User: The target is ribose 5-phosphate isomerase B from Bacillota, and the binder is a 66-residue minibinder.
Target sequence: MKISIGSDHAGYLYKEEIKKYLAAKNIEVIDCGTYSQESCDYPIFAKKAALMVANGEADYGILVCSSGEGIMITANKVKGIRCGIGYNDDVARLIKQHNNANMIAFGASFMDLKDVLHRIDIFLNTEFEGGRHLRRVNEIE
Starting binder: MVTFLVLLLKGNEVDLYEFEIPDSEESRKEAEEILSKMKRIASKFGIKLYAFLEKDGVIELVPLKN

Predicted structure:
Amino acid sequence: MKISIGSDHAGYLYKEEIKKYLAAKNIEVIDCGTYSQESCDYPIFAKKAALMVANGEADYGILVCSSGEGIMITANKVKGIRCGIGYNDDVARLIKQHNNANMIAFGASFMDLKDVLHRIDIFLNTEFEGGRHLRRVNEIE
Amino acid sequence: MVTFLVLLLKGNEVDLYEFEIPDSEESRKEAEEILSKMKRIASKFGIKLYAFLEKDGVIELVPLKN
């Protein structure tokens, strides 16, 4: 399993902790930036992470910024990307289970790191409920 | 005008470049031919090259020839 990860300066410390957490699980991580706590243009790291999922180099993507919403909008511009925000445990499960999300976003300003790590586990370990949900996704034109 | 996005992957390093072209089939075909040549050259140096096209707010993978 390969995971692309990206953050702005506000999400940088969370991103580094997530990388350590995933490395301890033997999950390969592709770090799309940012690479420091210095202020940055967060749209570029979101594009990089989403494009790595869209081109098949990563199976899933994780994005972290202050609130998560702008970064999710950027990622969802990429065809084939379904990015949701992990507001809580139930949403982290449902975006995967019902919508077959391949990316999850978090807000470092509003979410505790422990909860973020837990929701990553939920997101990665939840299977998409094929059948009726797959049919709904495929009927979107 | 439409935008091409070029993603370069070397090991764990990911770089992204963008450039605009006229929104015509001729310009797109020319860009794709150039990018396909660049993809083949990049692969000789261990670099994966992917191209995407952004039009009307949607970004889509552009298949390139080996």
Nothing here was measured in a lab: the structures and the binding outcomes are all computed.

Step 1 is L5K + L9R, both on the binder's first strand. L5 only grazes the target's K47 and L51, while L9 packs against its M52 and E57. Would you expect this pair to help the binder engage the target?

Advisor: No, it is predicted to hinder engagement badly, so the start remains the parent. The model finds no reliable placement for K5 or R9. A likely reason is that both mutations put a positive charge where a greasy side chain had been, and K5 would also sit near the target's own K47.

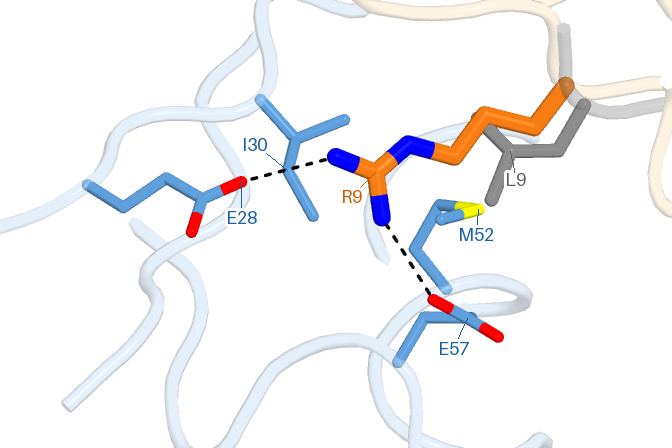
L9R, with the old side chain in gray, the new one in orange and target residues E28, I30, M52 and E57 in blue. The close-ups each come from a single predicted structure, whose polar contacts are dashed; the description keeps to bonds found in a majority of the models.

User: Step 2 is Y50F + F52H, on strand 3. Y50 packs on the target's N55 and E57 and hydrogen-bonds to E57; F52 packs on L51. Is binding enhanced by this variant?

Advisor: Yes, it is predicted to be enhanced, and both mutations carry forward into the parent. F50 keeps the packing on N55 and E57 but loses the hydrogen bond, and H52 still packs on L51. Elsewhere, the binder's L5 and I59 now pack on the target's K47. That added packing may help, but the two mutations can't be separated.

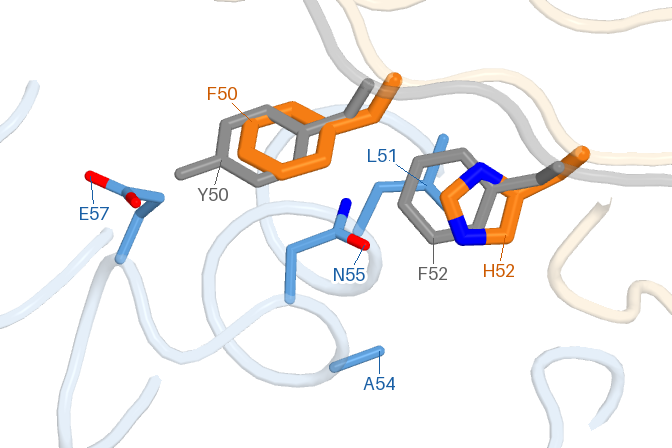
Y50F and F52H beside target residues L51, A54, N55 and E57.

User: Step 3 is L5V + F50D. In the parent, L5 packs on the target's K47, and F50 on N55 and E57. How's binding affected?

Advisor: Negatively, and by a wide margin in the predictions; the parent stays. Neither new residue gets a trustworthy position. D50 would bring a negative charge towards the target's E57, also negative, which probably repels it. What L5V contributes is unclear.

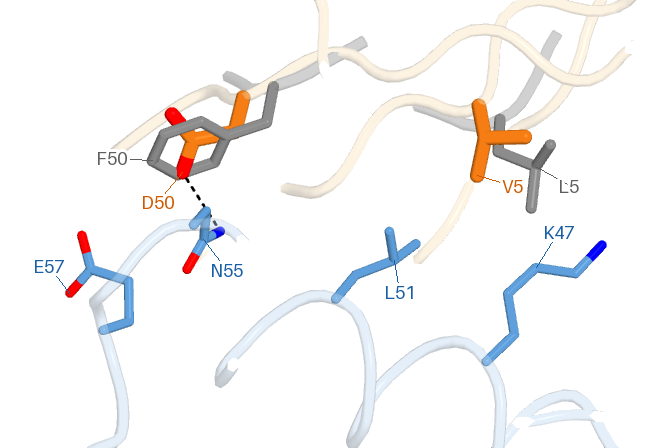
F50D and L5V beside target residues K47, L51, N55 and E57.

User: Step 4 is E18W + F50M + E54N + L61F. E18, on strand 2, packs on and hydrogen-bonds to the target's Y42 and forms a salt bridge with K47. F50 packs on N55 and E57, E54 pairs with K47 and K77, and L61, on strand 4, just brushes N55. If these went in, would the complex be more or less stable?

Advisor: Much less stable, by prediction, so the parent is unchanged. The model can't settle on a pose. The variant gives up two acidic residues that face target lysines, and that lost charge pairing is a plausible cause, though four mutations came together.

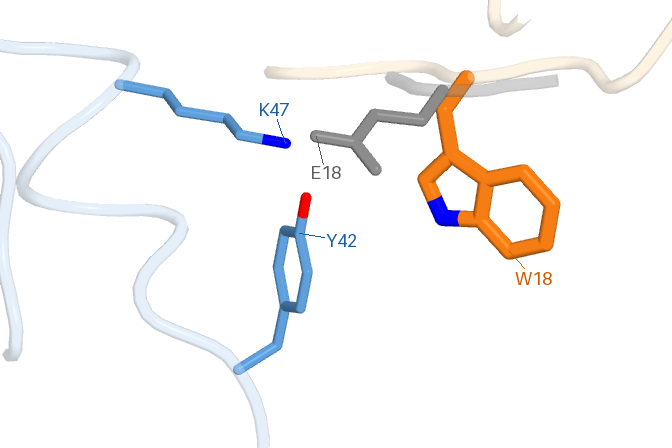
E18W, laid onto the earlier design's pose, beside target residues Y42 and K47.

User: Step 5 is L9F + N12H + L16F + K48V. L9 packs on the target's M52 and E57. N12, in a loop, skims E28, I30 and D31. L16 packs on I44, K47, K48 and L51, and the binder's K48 forms a salt bridge with E57. If this variant were made, would it lose its grip on the target?

Advisor: Yes, the modelled grip loosens severely, and the parent stays. No dependable contacts remain to read. K48V removes the positive partner of the target's E57, which may matter, while the two phenylalanines are bulkier than the leucines they replace. The shares can't be divided.

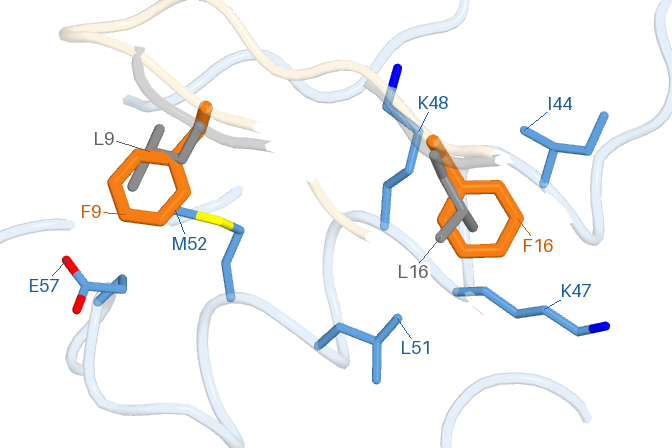
L16F and L9F beside target residues I44, K47, K48, L51, M52 and E57.

User: Step 6 is L9V + L61Y. L9 packs on the target's M52 and E57, and L61 has only a marginal contact with N55. I'm curious whether this leaves the target bound more firmly than the parent does.

Advisor: Yes, more firmly, according to the predictions, and both mutations join the parent. V9 still packs on M52 but no longer on E57, and Y61 touches N55 as lightly as L61 did. These contacts don't explain the gain.

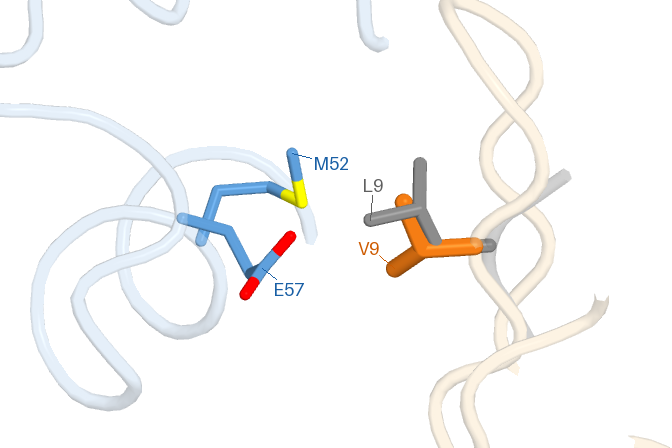
L9V beside target residues M52 and E57.

User: Step 7 is N12L + F50Y + E54Y + I59Y. N12 lightly touches the target's E28, V29 and I30; F50 packs on N55 and E57; E54 forms a salt bridge with K47. I59, on strand 4, packs on K47, K77 and V78, with backbone-to-backbone hydrogen bonds to K77 and K79. Would you expect this to help?

Advisor: No, it is predicted to hinder engagement, and the parent stays. Y50 regains a hydrogen bond to E57, Y59 adds one to K47 while keeping I59's contacts, and V9 now packs on E57. L12 touches what N12 did. Y54, however, has no steady target contact, so the lost charge pairing with K47 is one plausible cost.

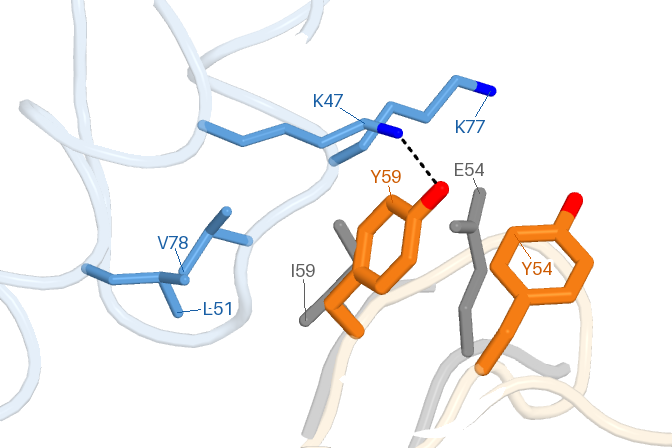
I59Y and E54Y beside target residues K47, L51, K77 and V78.

User: Step 8 is L5K + V9W + D15S + F50L. L5 grazes the target's K47, V9 packs on M52, D15 on strand 2 lightly touches K48, and F50 packs on N55 and E57. Is binding enhanced?

Advisor: No, it is predicted to be sharply diminished; the parent stays. The pose is too uncertain to interpret. K5 adds a positive charge near target K47 while D15S removes a negative one near target K48, so poorer charge matching is a fair guess.

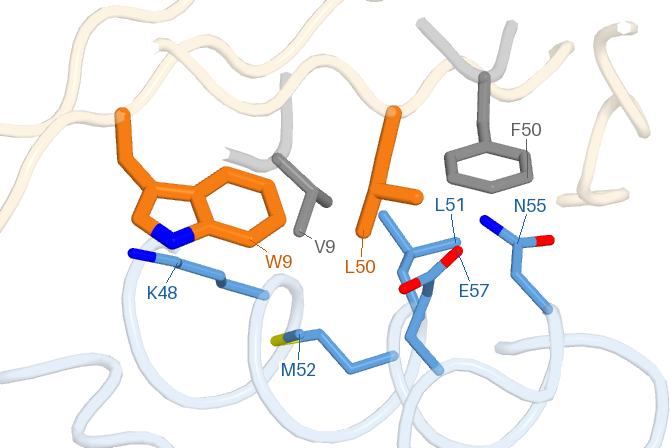
F50L and V9W beside target residues K48, L51, M52, N55 and E57.

User: Step 9 is L7I + V58H. L7, in the middle of strand 1, packs on the target's L51 and M52. V58, on strand 4, barely reaches K77. How's binding affected?

Advisor: Very negatively, in the computed ranking, so the parent stays. Yet I7 still packs on L51 and M52, H58 still skims K77, and N12 gains a hydrogen bond to E28. The only listed loss is L16's packing on L51. That seems too little to account for so large a drop.

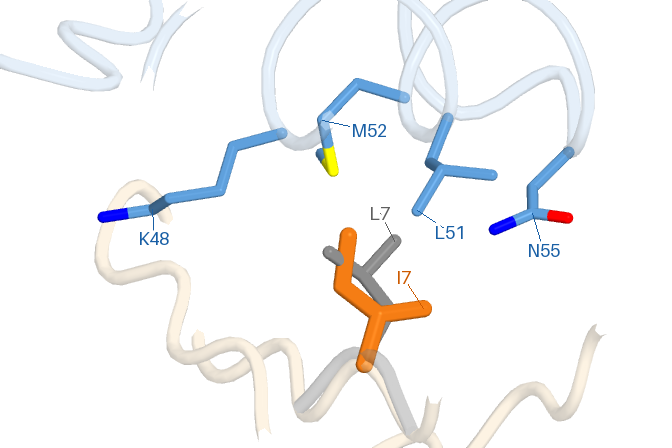
L7I beside target residues K48, L51, M52 and N55.

User: Step 10 is V14R + K48R. V14, on strand 2, packs on the target's K48 and M52, and its backbone hydrogen-bonds to K48. The binder's K48 packs on E57 and forms a salt bridge with it. Would the complex be more or less stable?

Advisor: Far less stable, as modelled; the parent stays. Neither arginine is placed with confidence. K48R keeps the positive charge, so losing charge can't be the problem there. R14, though, would bring a new positive charge up to the target's K48, a likely clash of like charges.

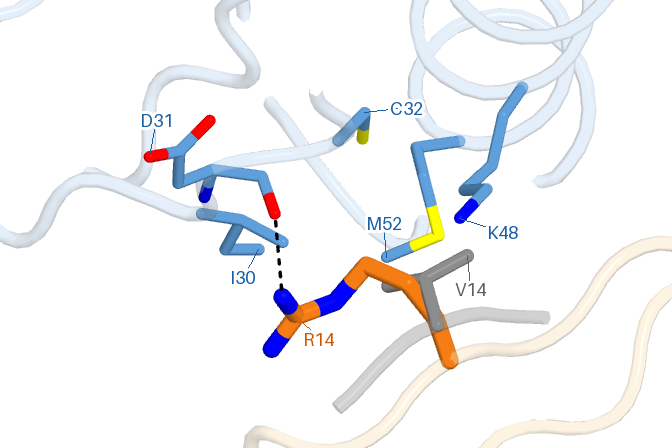
V14R beside target residues I30, D31, C32, K48 and M52.

User: Step 11 is L16G + E54N. L16 packs on the target's I44, K47, K48 and L51, and E54 forms a salt bridge with K47. Would this variant lose its grip?

Advisor: Yes, the predicted grip loosens greatly, and the parent stays. The binding pose is lost. Glycine has no side chain to fill L16's place, and asparagine has no charge to offer K47; either loss could contribute.

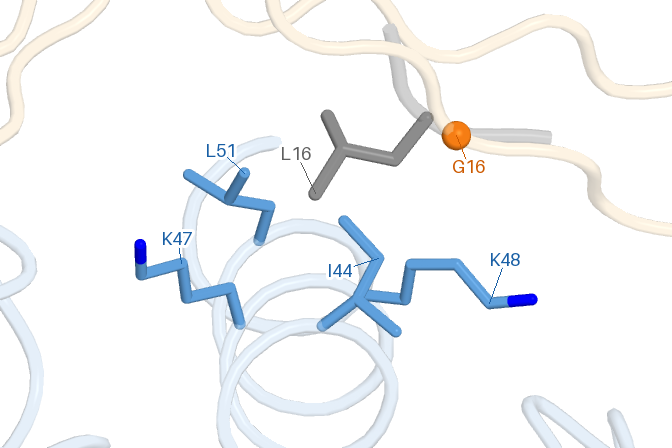
L16G beside target residues I44, K47, K48 and L51.

User: Step 12 is L7E + D15L + F50L + E60K. L7 packs on the target's L51 and M52, D15 lightly touches K48, F50 packs on N55 and E57, and E60 on strand 4 packs on and forms a salt bridge with K79. Does this bind more firmly than the parent?

Advisor: No, much less firmly, the predictions say, and the parent stays. No contact can be assigned with confidence. E60K would turn an attraction to K79 into a repulsion, and L7E would set a charge against nonpolar residues. Both are suspects, neither proven.

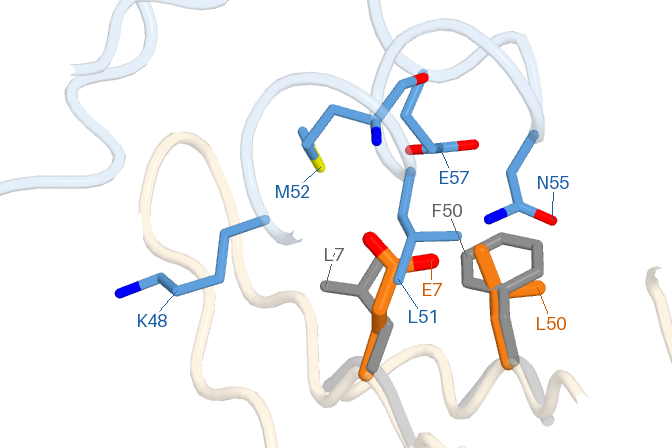
L7E and F50L, laid onto the earlier design's pose, beside target residues K48, L51, M52, N55 and E57.

User: Step 13 is N12Q + L16I + K48M + E54M. N12 skims the target's E28, V29 and I30; L16 packs on I44, K47, K48 and L51; the binder's K48 pairs with E57, and E54 with K47. Would you expect this to help?

Advisor: No, it should hinder engagement strongly, by prediction; the parent stays. The complex has no believable pose. Two methionines replace two charged partners, so both salt bridges become impossible, which probably hurts.

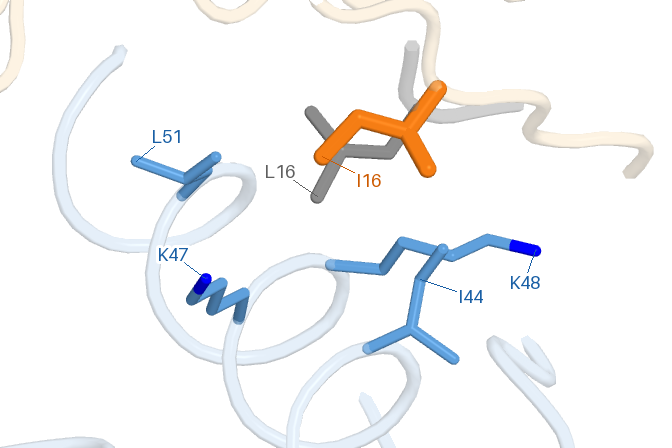
L16I beside target residues I44, K47, K48 and L51.

User: Step 14 is L7R + N12L. L7 packs on the target's L51 and M52; N12 lightly touches E28, V29 and I30. Is binding enhanced?

Advisor: No, it is predicted to be heavily diminished, and the parent stays. Neither new side chain can be located reliably. R7 would press a charge against nonpolar L51 and M52, a probable penalty, though N12L came with it.

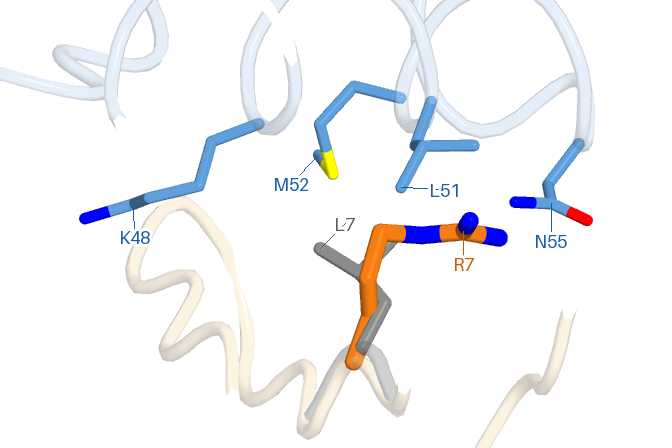
L7R, laid onto the earlier design's pose, beside target residues K48, L51, M52 and N55.

User: Step 15 is Y17R + R28I + A31S + S43A. Y17 is on strand 2 and the others are on the binder's helix. None has a steady contact with the target. How's binding affected?

Advisor: Positively, in the predictions, so all four mutations enter the parent. The new residues don't touch the target either. Elsewhere, N12 now packs on and hydrogen-bonds to the target's E28, while V14 loses its backbone hydrogen bond to K48. Any benefit must be indirect, and the contacts don't show how it arises.

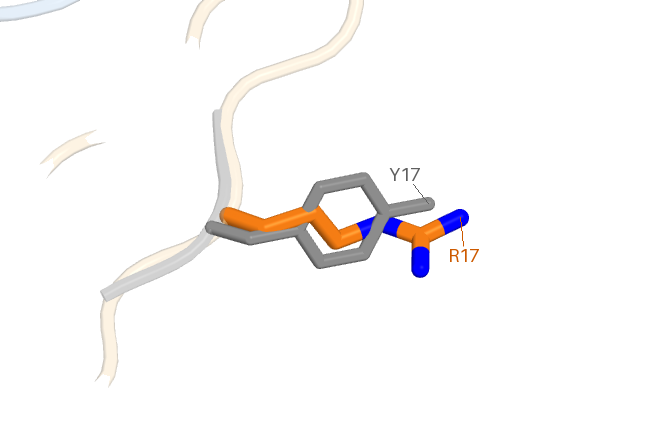
Y17R, with no target residue close enough to be drawn.

User: Step 16 is N12K + M38I + F50Y + H52F. N12 packs on and hydrogen-bonds to the target's E28, F50 packs on N55 and E57, and H52 on L51. M38, on the helix, has no steady target contact. Would the complex be more or less stable?

Advisor: Much less stable, as computed; the parent stays. Y50 regains its hydrogen bond to E57, F52 packs on L51 and N55, and V14 recovers its backbone bond to K48. But K12 only packs on E28, I38 touches nothing, L5 loses its packing on K47 and L51, and the binder's K48 no longer packs on E57. The weaker packing may outweigh the gains.

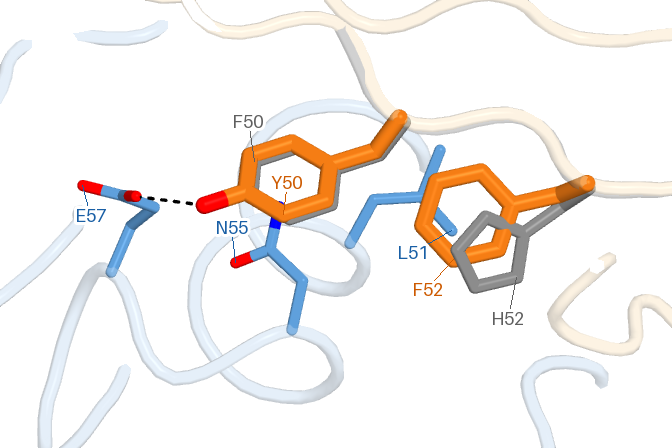
F50Y and H52F beside target residues L51, N55 and E57.

User: Step 17 is V9F + V14P + S24T + H52F. V9 packs on the target's M52, V14 on K48 and M52, and H52 on L51. S24, in a loop, has no steady contact. Would this variant lose its grip?

Advisor: Yes, its predicted grip loosens drastically, and the parent stays. That happens despite new contacts: F9 packs on I30, M52 and E57; P14 packs on I30, C32 and M52, with a backbone hydrogen bond to K48; N12 bonds backbone-to-backbone with D31; and E13 packs on Y35. F52 keeps L51, and T24 stays clear. L5 loses L51 and N12 loses E28, but the contacts don't clearly explain the drop.

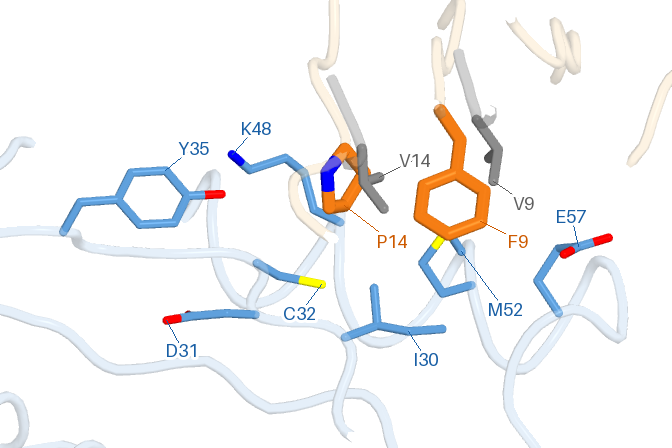
V14P and V9F beside target residues I30, D31, C32, Y35, K48, M52 and E57.

User: Step 18 is L7P + D15S. L7 packs on the target's L51 and M52, and D15 lightly touches K48. Does this leave the target bound more firmly?

Advisor: No, far less firmly, by prediction; the parent stays. The model no longer commits to a pose. Proline is smaller than leucine and probably fills the space against L51 and M52 less well, though D15S may add to the loss.

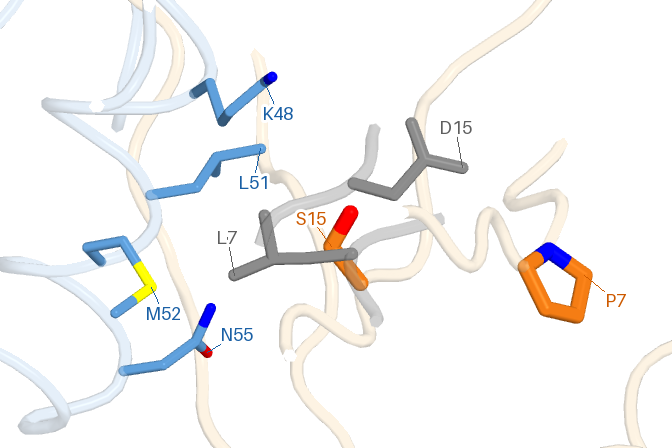
L7P and D15S, laid onto the earlier design's pose, beside target residues K48, L51, M52 and N55.

User: Step 19 is L5Y + V14W + K48A + V58D. L5 packs on the target's K47 and L51, V14 on K48 and M52, the binder's K48 forms a salt bridge with E57, and V58 barely touches K77. Would you expect this to help?

Advisor: No, it is predicted to hinder engagement severely, and the parent stays. None of the four has a dependable position. K48A removes the charge that pairs with E57, a likely contributor, but the bulky tyrosine and tryptophan arrived alongside it.

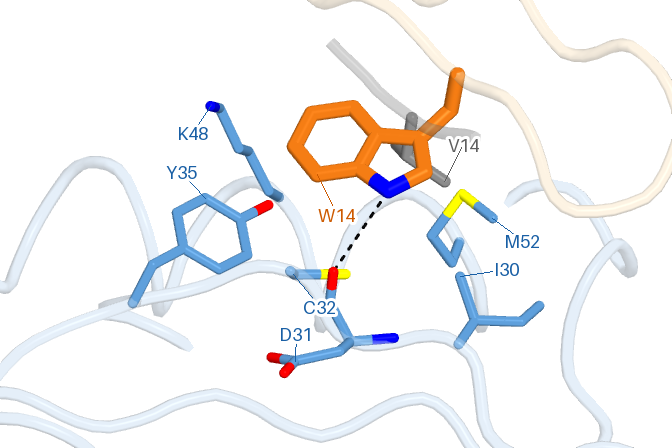
V14W beside target residues I30, D31, C32, Y35, K48 and M52.

User: So which design is the overall best?

Advisor: The parent from step 15, which combines Y50F + F52H, L9V + L61Y and Y17R + R28I + A31S + S43A. It is predicted to be far better than the start, with a confidently modelled interface.
Final binder: MVTFLVLLVKGNEVDLREFEIPDSEESIKESEEILSKMKRIAAKFGIKLFAHLEKDGVIEYVPLKN

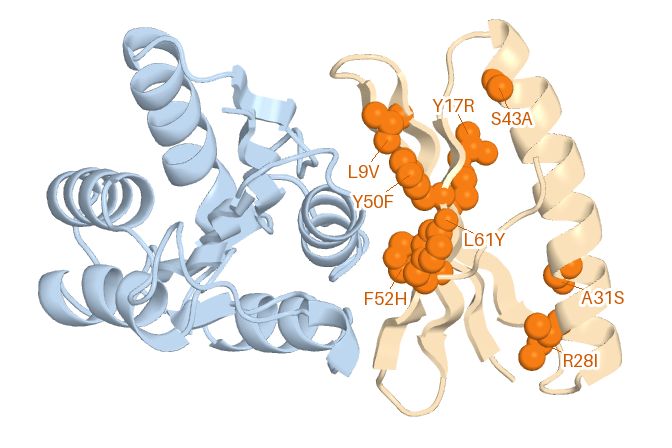
The whole final complex, with the target in pale blue, the binder in pale orange and the side chains that differ from the start as orange spheres.

User: What does this target want from a binder?

Advisor: The predictions favor a nonpolar strand surface ringed by matched charges. L5, L7, V9, V14 and L16 cover the target's L51 and M52, I44 and the lysines K47 and K48. Keep these side chains nonpolar and moderate in size: charged, very bulky or missing ones all appear in losing variants. Being nonpolar isn't enough, since variants with L7I or L16I also fail, though always with other mutations.

Around that surface, charge should complement charge. E18 and E54 suit the target's K47, E60 suits K79, and the binder's K48 suits E57. Avoid neutralizing or reversing them. Even K48R, which keeps the charge, sits in a losing pair.

At position 50, the predictions favor phenylalanine against N55 and E57. Tyrosine adds a hydrogen bond to E57, yet both variants that restore it rank lower, in mixed company. H52 works against L51, and I59 serves K47, K77 and V78 while its backbone bonds to K77 and K79. N12 is best left polar and uncharged near E28, although that lesson is tentative.

Finally, residues away from the interface can matter: four such mutations together improve the prediction, for reasons the contacts don't reveal. Most steps mix several mutations, so these are leanings to test one at a time, not settled rules.